Antibody Fv variants against a Cupriavidus DUF1488 protein

The target was a DUF1488 family protein from Cupriavidus, or possibly one domain of it.

Target sequence: MTALVEWTREHTCRLFPMSAEYHRSDGNQVQVSWQAEPAGSPGRCRLSAALQFDQSVIDAVYLADAAELARIGARLASVVSRRLAEDDIACLAGTALVIPVGEGLLSH

Starting Fv: VH: QVQLVQSGAEVKKPGASVKVSCKAFGYTFTDDYIHWVRQAPGQGLEWVGWIDPKDGDTKYAQKFQGRVTMTRDTSISTAYMELSRLRSDDTAVYYCARNDGGMWGYALDVWGQGTMVTVSS VL: DIQMTQSPSSVSASVGDRVTIACRASQDIYNVLNWYQQRPGKAPQLLIYAANKLQSGVPSRFSGSGSGTDFTLTINSLQPEDFATYYCQQGLGDLYTFGGGTKLEIK

The two are predicted to dock like this:
């Protein structure tokens, strides 16, 4: 497990369904997946989102103190919640929603 | 069809305890949290706490801390709420409700029918 | 604790009217806000989850909007079955909280 995954979960877990699972994946992603019943489909299926981090953000997470982690964590939550509000992830069943998380997260 | 069925009405004296049950049907009981919410006559909804049936972990609203105990029996898909040292202002309908693990917002998508608990001297 | 404030506490309206109910959080809760309907003598029922998502089986005349601290439930073209009490609820904190409720009555 990496500090990136745990920090991501800490700041976004309530923005995803309760059953969401987090893991690091290729291309500097944290993937978030859960079981859900998408609109127009009977039964539950596995849905996912991928948080695509710029390397500079990853580096900052590993180097930051607690105050900075909290600050950029709140901004992560804002980025993710806005993106989830813009799209109906149920329409993307079978395809991960990619949420870019760029170095703008780090600025003041 | 997902359903939560609660035990029947209770009449208690101040100082006593009450234990309300909530039996789950139509889904895997250990997948989803069970919340307890109460409503005094003519009043709004007040959250009491939740239990994770998978491991028995709980969280209680501060005003109930020390007086409420939430438990479950996974073999019969049943959650329980016990409230001790009852007072007259504990008179309320007590609901159980499910937080579906696949639903956004931590919403309570299925509710039991409610259990009236009356505390009177 | 995250405090939830609903307004108005009650509203009178006629069948066919459009009604708007407000809910305000004491801190940013993003979109982690749910709406419930409670008819007299019945358990609450989920209407809207995650601020603007309609629960299965809920008529399209119901809609939710807002993010952050200010949220709105809108009922277009009121029907007789819509006269009930409405509650908002935040799910962001470890401790859930409900708004005080808005009772919708026949004018």
């Amino acid at each position: 497990m990496t500090a990136l995954v745990e920090w991501t979960r800490e700041h976004t877990c309530r923005l995803f369904p309760m059953s969401a699972e987090y893991h690091r994946s290729d291309g500097n992603q944290v993937q978030v997946s859960w079981q859900a019943e998408p609109a127009g489909s009977p039964g539950r299926c596995r849905l996912s989102a991928a948080l695509q981090f710029d390397q500079s953000v990853i580096d900052a997470v590993y180097l930051a103190d607690a105050a900075e982690l909290a600050r950029i964590g709140a901004r992560l939550a804002s980025v993710v919640s806005r993106r989830l509000a813009e799209d109906d992830i149920a329409c993307l069943a079978g395809t991960a929603l990619v949420i870019p998380v760029g170095e703008g997260l780090l600025s003041h | 069809q997902v359903q939560l069925v609660q035990s029947g009405a209770e009449v208690k004296k101040p100082g006593a305890s009450v234990k309300v049950s909530c039996k789950a049907f139509g889904y895997t009981f250990t997948d989803d949290y069970i919340h307890w919410v109460r409503q005094a006559p003519g009043q709004g909804l007040e959250w009491v706490g939740w239990i994770d049936p998978k491991d028995g972990d709980t969280k209680y609203a501060q005003k109930f801390q020390g007086r409420v105990t939430m438990t479950r029996d996974t073999s019969i898909s049943t959650a329980y709420m016990e409230l001790s040292r009852l007072r007259s202002d504990d008179t309320a309908v007590y609901y159980c409700a499910r937080n579906d693990g696949g639903m956004w917002g931590y919403a309570l998508d299925v509710w039991g029918q409610g259990t009236m608990v009356t505390v009177s001297s | 604790d995250i405090q939830m404030t609903q307004s108005p506490s009650s509203v009178s309206a006629s069948v066919g009217d459009r009604v708007t109910i407000a809910c305000r959080a004491s801190q940013d809760i993003y979109n982690v806000l749910n709406w419930y309907q409670q008819r007299p003598g019945k358990a609450p029922q989920l209407l809207i989850y995650a601020a603007n998502k309609l629960q299965s089986g809920v008529p399209s005349r119901f809609s939710g909007s807002g993010s952050g601290t200010d949220f709105t439930l809108t009922i277009n073209s009121l029907q007789p079955e819509d006269f009930a009490t409405y509650y908002c609820q935040q799910g962001l904190g470890d401790l859930y909280t409900f708004g005080g409720g808005t009772k919708l009555e026949i004018k």

The modelled site included target residues Cys13 to Ser19, the strand Trp34 to Ala36 with nearby Arg44, and a helix face from Ala74 to Ala85 leading into a loop with Asp87 and Asp88. Binder residues are marked VH or VL, and numbering runs sequentially along each chain. All structures and binding effects were computed rather than measured. Each trial was built on, and compared with, the best design so far, called the parent.

1. VH W104L replaced a tryptophan in CDR-H3, whose contacts were unknown because the starting Fv could not be placed reliably on the target. The variant was predicted to bind far more tightly and became the parent. VH Leu104 rested against target Phe16 and Pro17, suggesting that this nonpolar patch accommodated leucine more readily than a bulky indole.

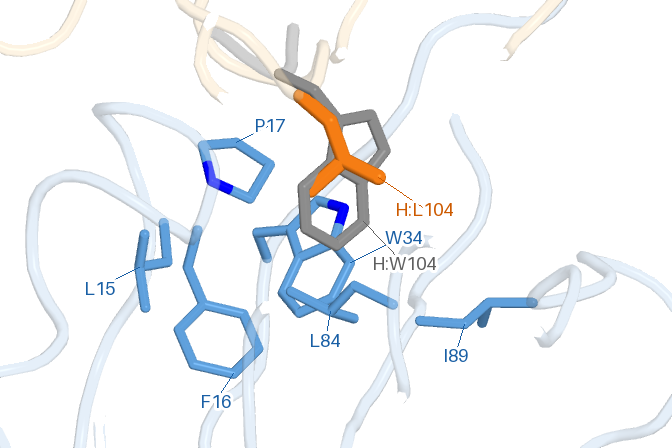
VH W104L near target Phe16, Pro17 and Trp34, with the old side chain gray, the new one orange and target residues blue. Throughout, dashed lines are the polar contacts of just the one model drawn; a bond that most other predictions lack is treated as absent in the text.

2. VH M103Y changed the neighboring methionine, which grazed target Pro17. The prediction marked this substitution as strongly affinity-reducing, and the parent was kept. No dependable binding geometry emerged. A rigid ring may not have fitted where flexible methionine did.

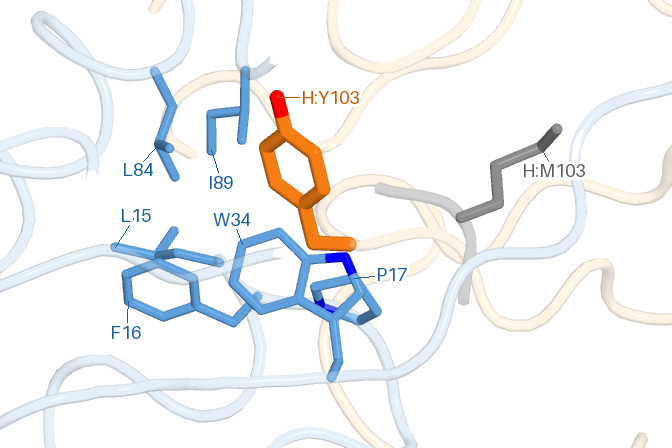
VH M103Y laid onto the parent's pose, near target Phe16, Pro17 and Trp34.

3. VH G102A was combined with VL N52R. The CDR-H3 glycine lightly touched target Pro17, Ser19 and Trp34 to Ala36, while the CDR-L2 asparagine hydrogen-bonded to the backbone of target Ala85. With both introduced, the modelled complex was weaker, and neither was retained. VH Ala102 kept the same light contacts, but VL Arg52 only brushed target Ala85 and Glu86. Also lost were a salt bridge from VH Asp31 to target Arg44 and a hydrogen bond from VL Lys53 to the target Asp87 backbone. These polar losses probably mattered, though neither substitution could be blamed alone.

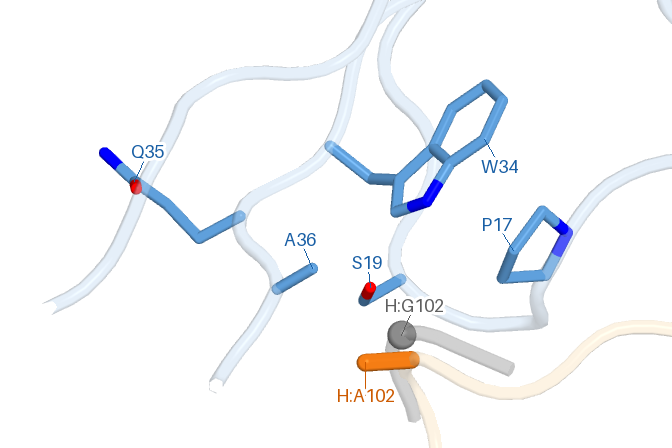
VH G102A beside target Pro17, Ser19 and Trp34 to Ala36.

4. VL V32D altered a CDR-L1 valine in marginal contact with target Arg14 and Leu15. Predicted binding was far looser, so the valine stayed. The variant had no well-defined position on the target. Although an arginine lay nearby, stripping water from a carboxylate here may have cost more than charge pairing could repay.

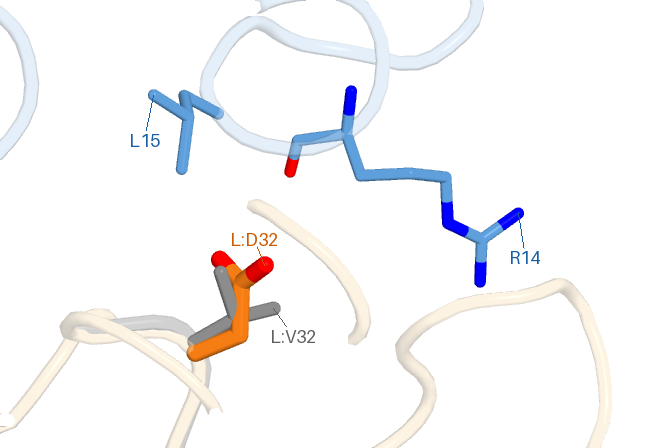
VL V32D overlaid on the parent's pose, with target Arg14 and Leu15.

5. VL K53E changed a CDR-L2 lysine that hydrogen-bonded to the backbones of target Leu84 and Asp87 and formed a salt bridge with Asp88. The substitution was computed to be sharply affinity-reducing and was dropped. The complex could not be modelled with confidence. Glutamate cannot donate those hydrogen bonds, and it would probably have been repelled by the target's acidic loop.

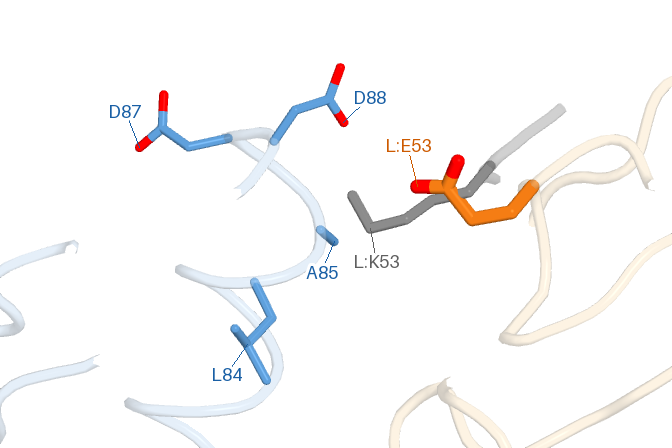
VL K53E with target Leu84, Ala85, Asp87 and Asp88.

6. VL Y30A replaced a CDR-L1 tyrosine that lay against target Leu15, Ala77, Ser78 and Ser81. With alanine in place, the predicted complex was much weaker, and the parent stood. No reliable arrangement was found. A methyl group presumably could not span the surface that the ring had covered.

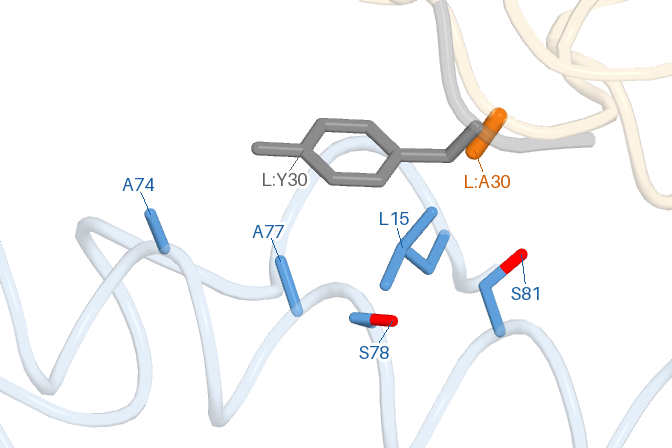
VL Y30A with target Leu15, Ala77, Ser78 and Ser81.

7. VH G102I returned to the glycine that skimmed target Pro17, Ser19 and Trp34 to Ala36. This variant was expected to bind more loosely and was set aside. VH Ile102 packed against target Gln35, Ala36 and Arg44, but the salt bridge from VH Asp31 to Arg44 disappeared, as in trial 3. A side chain here may have shifted the fit enough to outweigh any added packing.

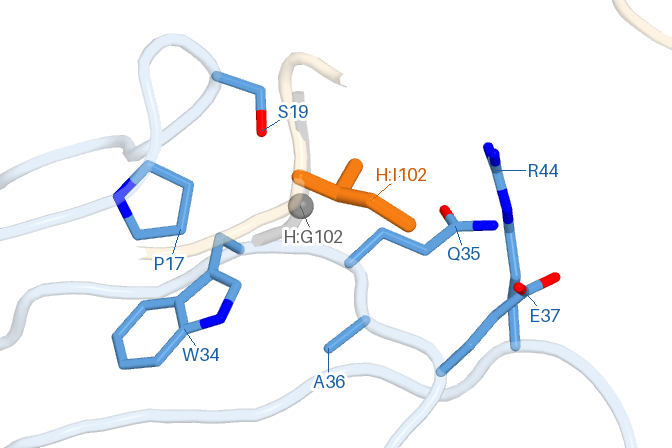
VH G102I near target Gln35, Ala36 and Arg44.

8. VL G91Y changed a CDR-L3 glycine whose backbone hydrogen-bonded to target Arg14. The calculation classed it as strongly affinity-reducing, and glycine was kept. VL Tyr91 only grazed Arg14. In addition, VH Leu104 lost its packing with target Pro17, VL Tyr30 its packing with target Leu15, and VL Asn52 its bond to target Ala85. Such scattered losses suggested that the ring had displaced the Fv as a whole.

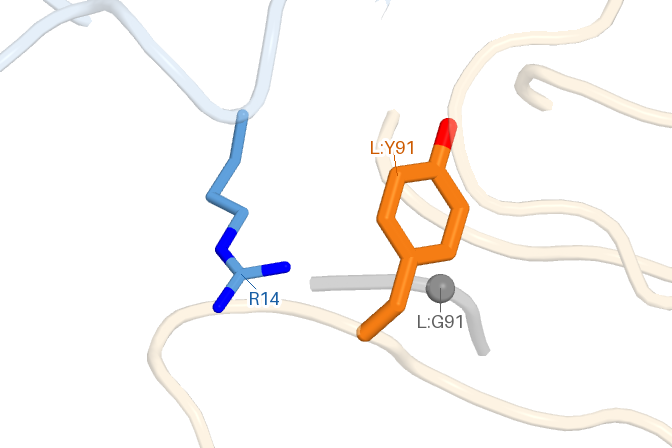
VL G91Y beside target Arg14.

9. VH D100Y replaced a CDR-H3 aspartate that just reached target Glu37. When it was introduced, the computed complex was far weaker, leaving the parent unchanged. The variant could not be placed reliably, and the one faint contact did not explain so large an effect. The aspartate may have helped to shape its own loop.

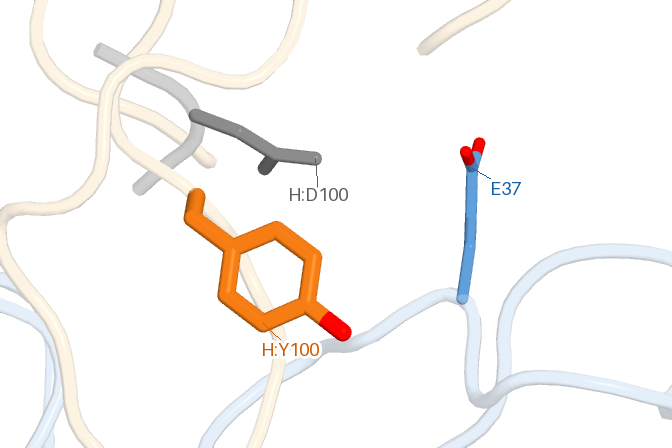
VH D100Y beside target Glu37.

10. VL G93S changed another CDR-L3 glycine whose backbone hydrogen-bonded to target Arg14. The variant was predicted to bind more tightly and became the parent, now carrying VH W104L and VL G93S. VL Ser93 kept the backbone bond, while VL Leu92 stopped packing against Arg14. The contacts did not account for the gain, though serine may have made the loop less flexible.

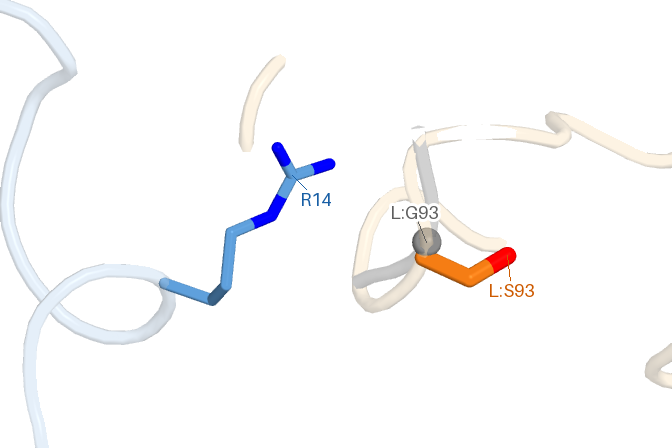
VL G93S beside target Arg14.

11. VL N52Y replaced the asparagine bonded to the backbone of target Ala85. Its predicted effect was affinity-reducing, and it was not carried forward. VL Tyr52 both hydrogen-bonded to Ala85 and packed against it, but VL Lys53 lost its bond to the target Leu84 backbone. The larger residue seemed to gain contact at its neighbor's expense.

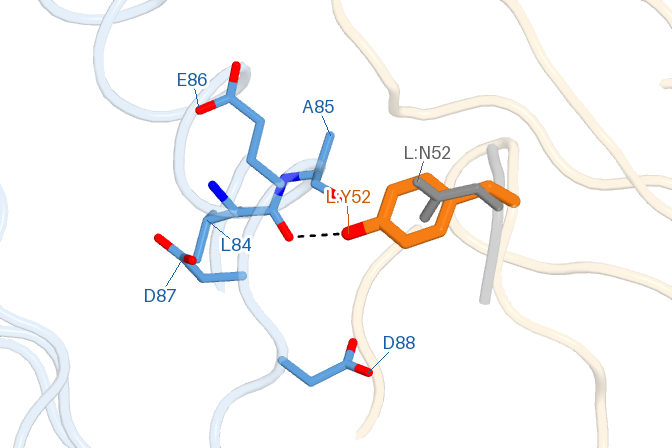
VL N52Y with target Leu84 to Asp88.

12. VL N31L was combined with VL K53I. The CDR-L1 asparagine rested on target Ser81, and the lysine made polar contacts with target Leu84, Asp87 and Asp88. With both present, the modelled complex was far weaker, and the pair was dropped. VL Leu31 packed against target Ser81 and Ala85, but VL Ile53 made no lasting contact, and VL Asn52 lost its bond to Ala85. Removal of the lysine was a plausible contributor, given trial 5, but the two effects were not separated.

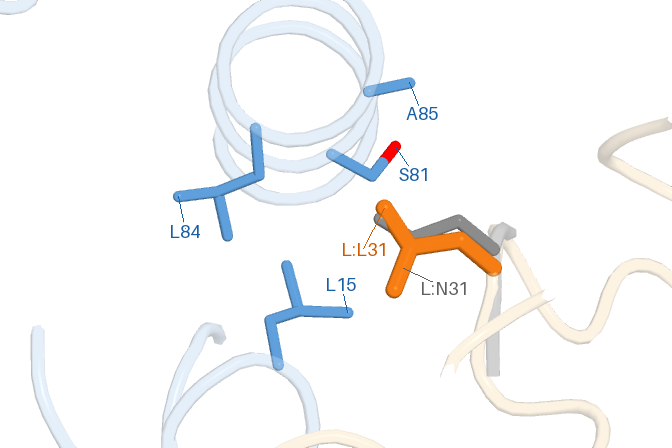
VL N31L with target Leu15, Ser81, Leu84 and Ala85.

13. VL G91R revisited the glycine of trial 8, with its backbone bond to target Arg14. Binding was predicted to be much looser, and the parent was retained. VL Arg91 sat close to target Arg14, so repulsion between positive charges probably added to the difficulty of fitting a side chain there.

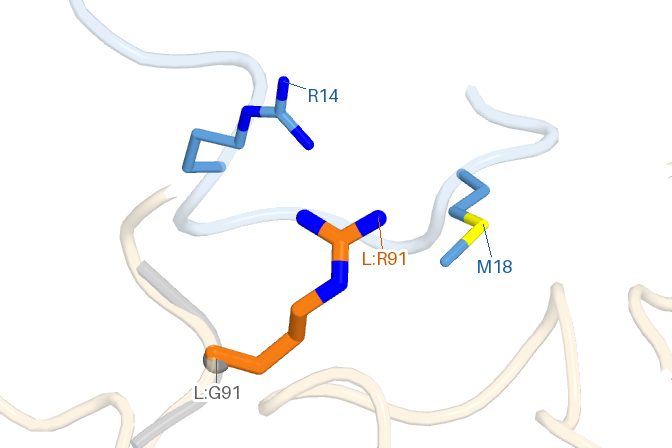
VL G91R with target Arg14 and Met18.

14. VL G91D put aspartate in place of the same glycine bonded to target Arg14. It was computed to be strongly affinity-reducing and was discarded. No trustworthy pose resulted. Since aromatic, positive and negative residues had all fared poorly, the position probably depended on glycine's small size or backbone freedom more than on charge.

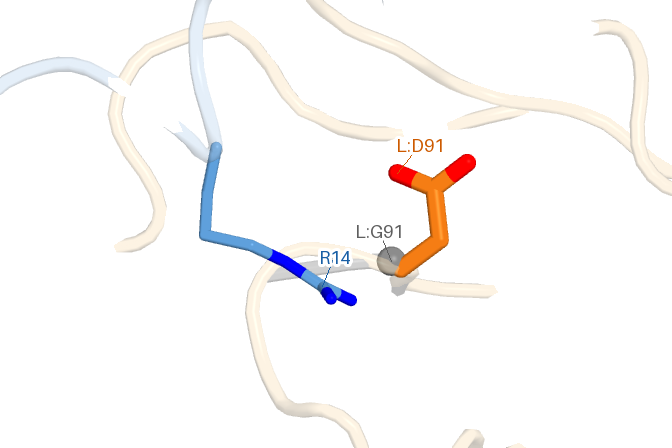
VL G91D superimposed on the parent's pose, beside target Arg14.

15. VH D31E and VH Y33H were made together in CDR-H1. In this parent, the aspartate only brushed target Met18, while the tyrosine packed against it. With both introduced, the predicted complex was tighter, and the variant became the parent. VH Glu31 formed a salt bridge with target Arg44, and VH His33 preserved the packing with Met18. Glutamate's longer reach may have favored a pairing that aspartate had made in an earlier parent, but neither substitution was tested alone.

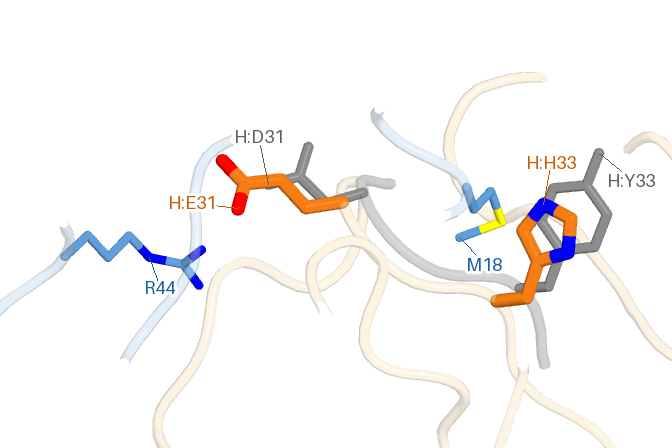
VH D31E and VH Y33H with target Met18 and Arg44.

16. VL Y30V replaced the tyrosine lying across target Leu15, Ala77, Ser78 and Ser81. The variant was expected to bind far more loosely, so tyrosine stayed. As with alanine, no reliable complex emerged, suggesting that a smaller nonpolar group could not stand in for the broad ring.

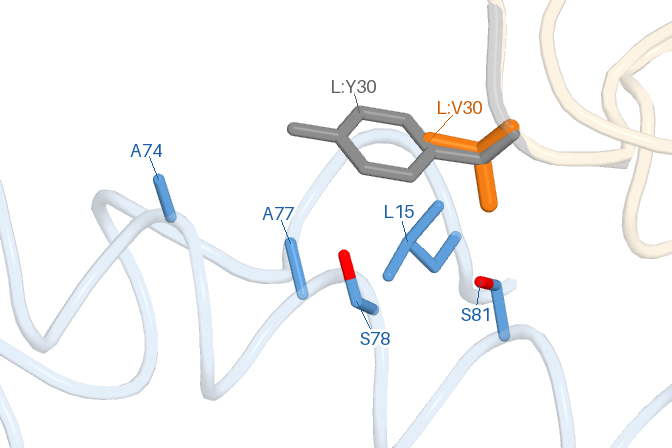
VL Y30V laid onto the parent's pose, near target Leu15, Ala77, Ser78 and Ser81.

The best design overall came from trial 15 and carried VH D31E, VH Y33H, VH W104L and VL G93S. It was predicted to bind far more tightly than the starting Fv, with a confidently modelled interface.

Final Fv: VH: QVQLVQSGAEVKKPGASVKVSCKAFGYTFTEDHIHWVRQAPGQGLEWVGWIDPKDGDTKYAQKFQGRVTMTRDTSISTAYMELSRLRSDDTAVYYCARNDGGMLGYALDVWGQGTMVTVSS VL: DIQMTQSPSSVSASVGDRVTIACRASQDIYNVLNWYQQRPGKAPQLLIYAANKLQSGVPSRFSGSGSGTDFTLTINSLQPEDFATYYCQQGLSDLYTFGGGTKLEIK

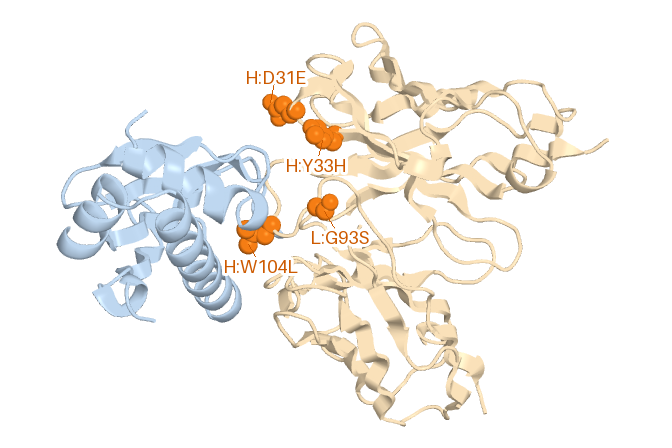
The whole final complex, with the target pale blue, the binder pale orange and side chains that differ from the start as orange spheres.

In VH, the predictions favored leucine at 104 against target Phe16 and Pro17, and glycine at 102, whose backbone bonded to target Trp34 in the final model. They also favored the pairing of an acidic Glu31 facing target Arg44 with a His33 ring on target Met18. VH Gly101 bonded to target Met18 and Ser19, while VH Tyr106 bonded to the backbones of target Cys13 and Phe16 and packed against Arg14 and Met18, although neither position was varied.

In VL, the predictions favored a broad aromatic side chain at 30 against the target helix, small polar asparagines at 31 and 52, and a positive lysine at 53 beside the acidic loop. Target Arg14 was held by the backbones of VL Gly91, Leu92 and Ser93 and by a salt bridge from VL Asp94. The models disfavored side chains at VL 91 or VH 102, acids at VL 32 or 53, small residues at VL 30, and tyrosine at VH 100, VH 103 or VL 52. Against this target, they preferred intact polar contacts to extra packing that displaced them.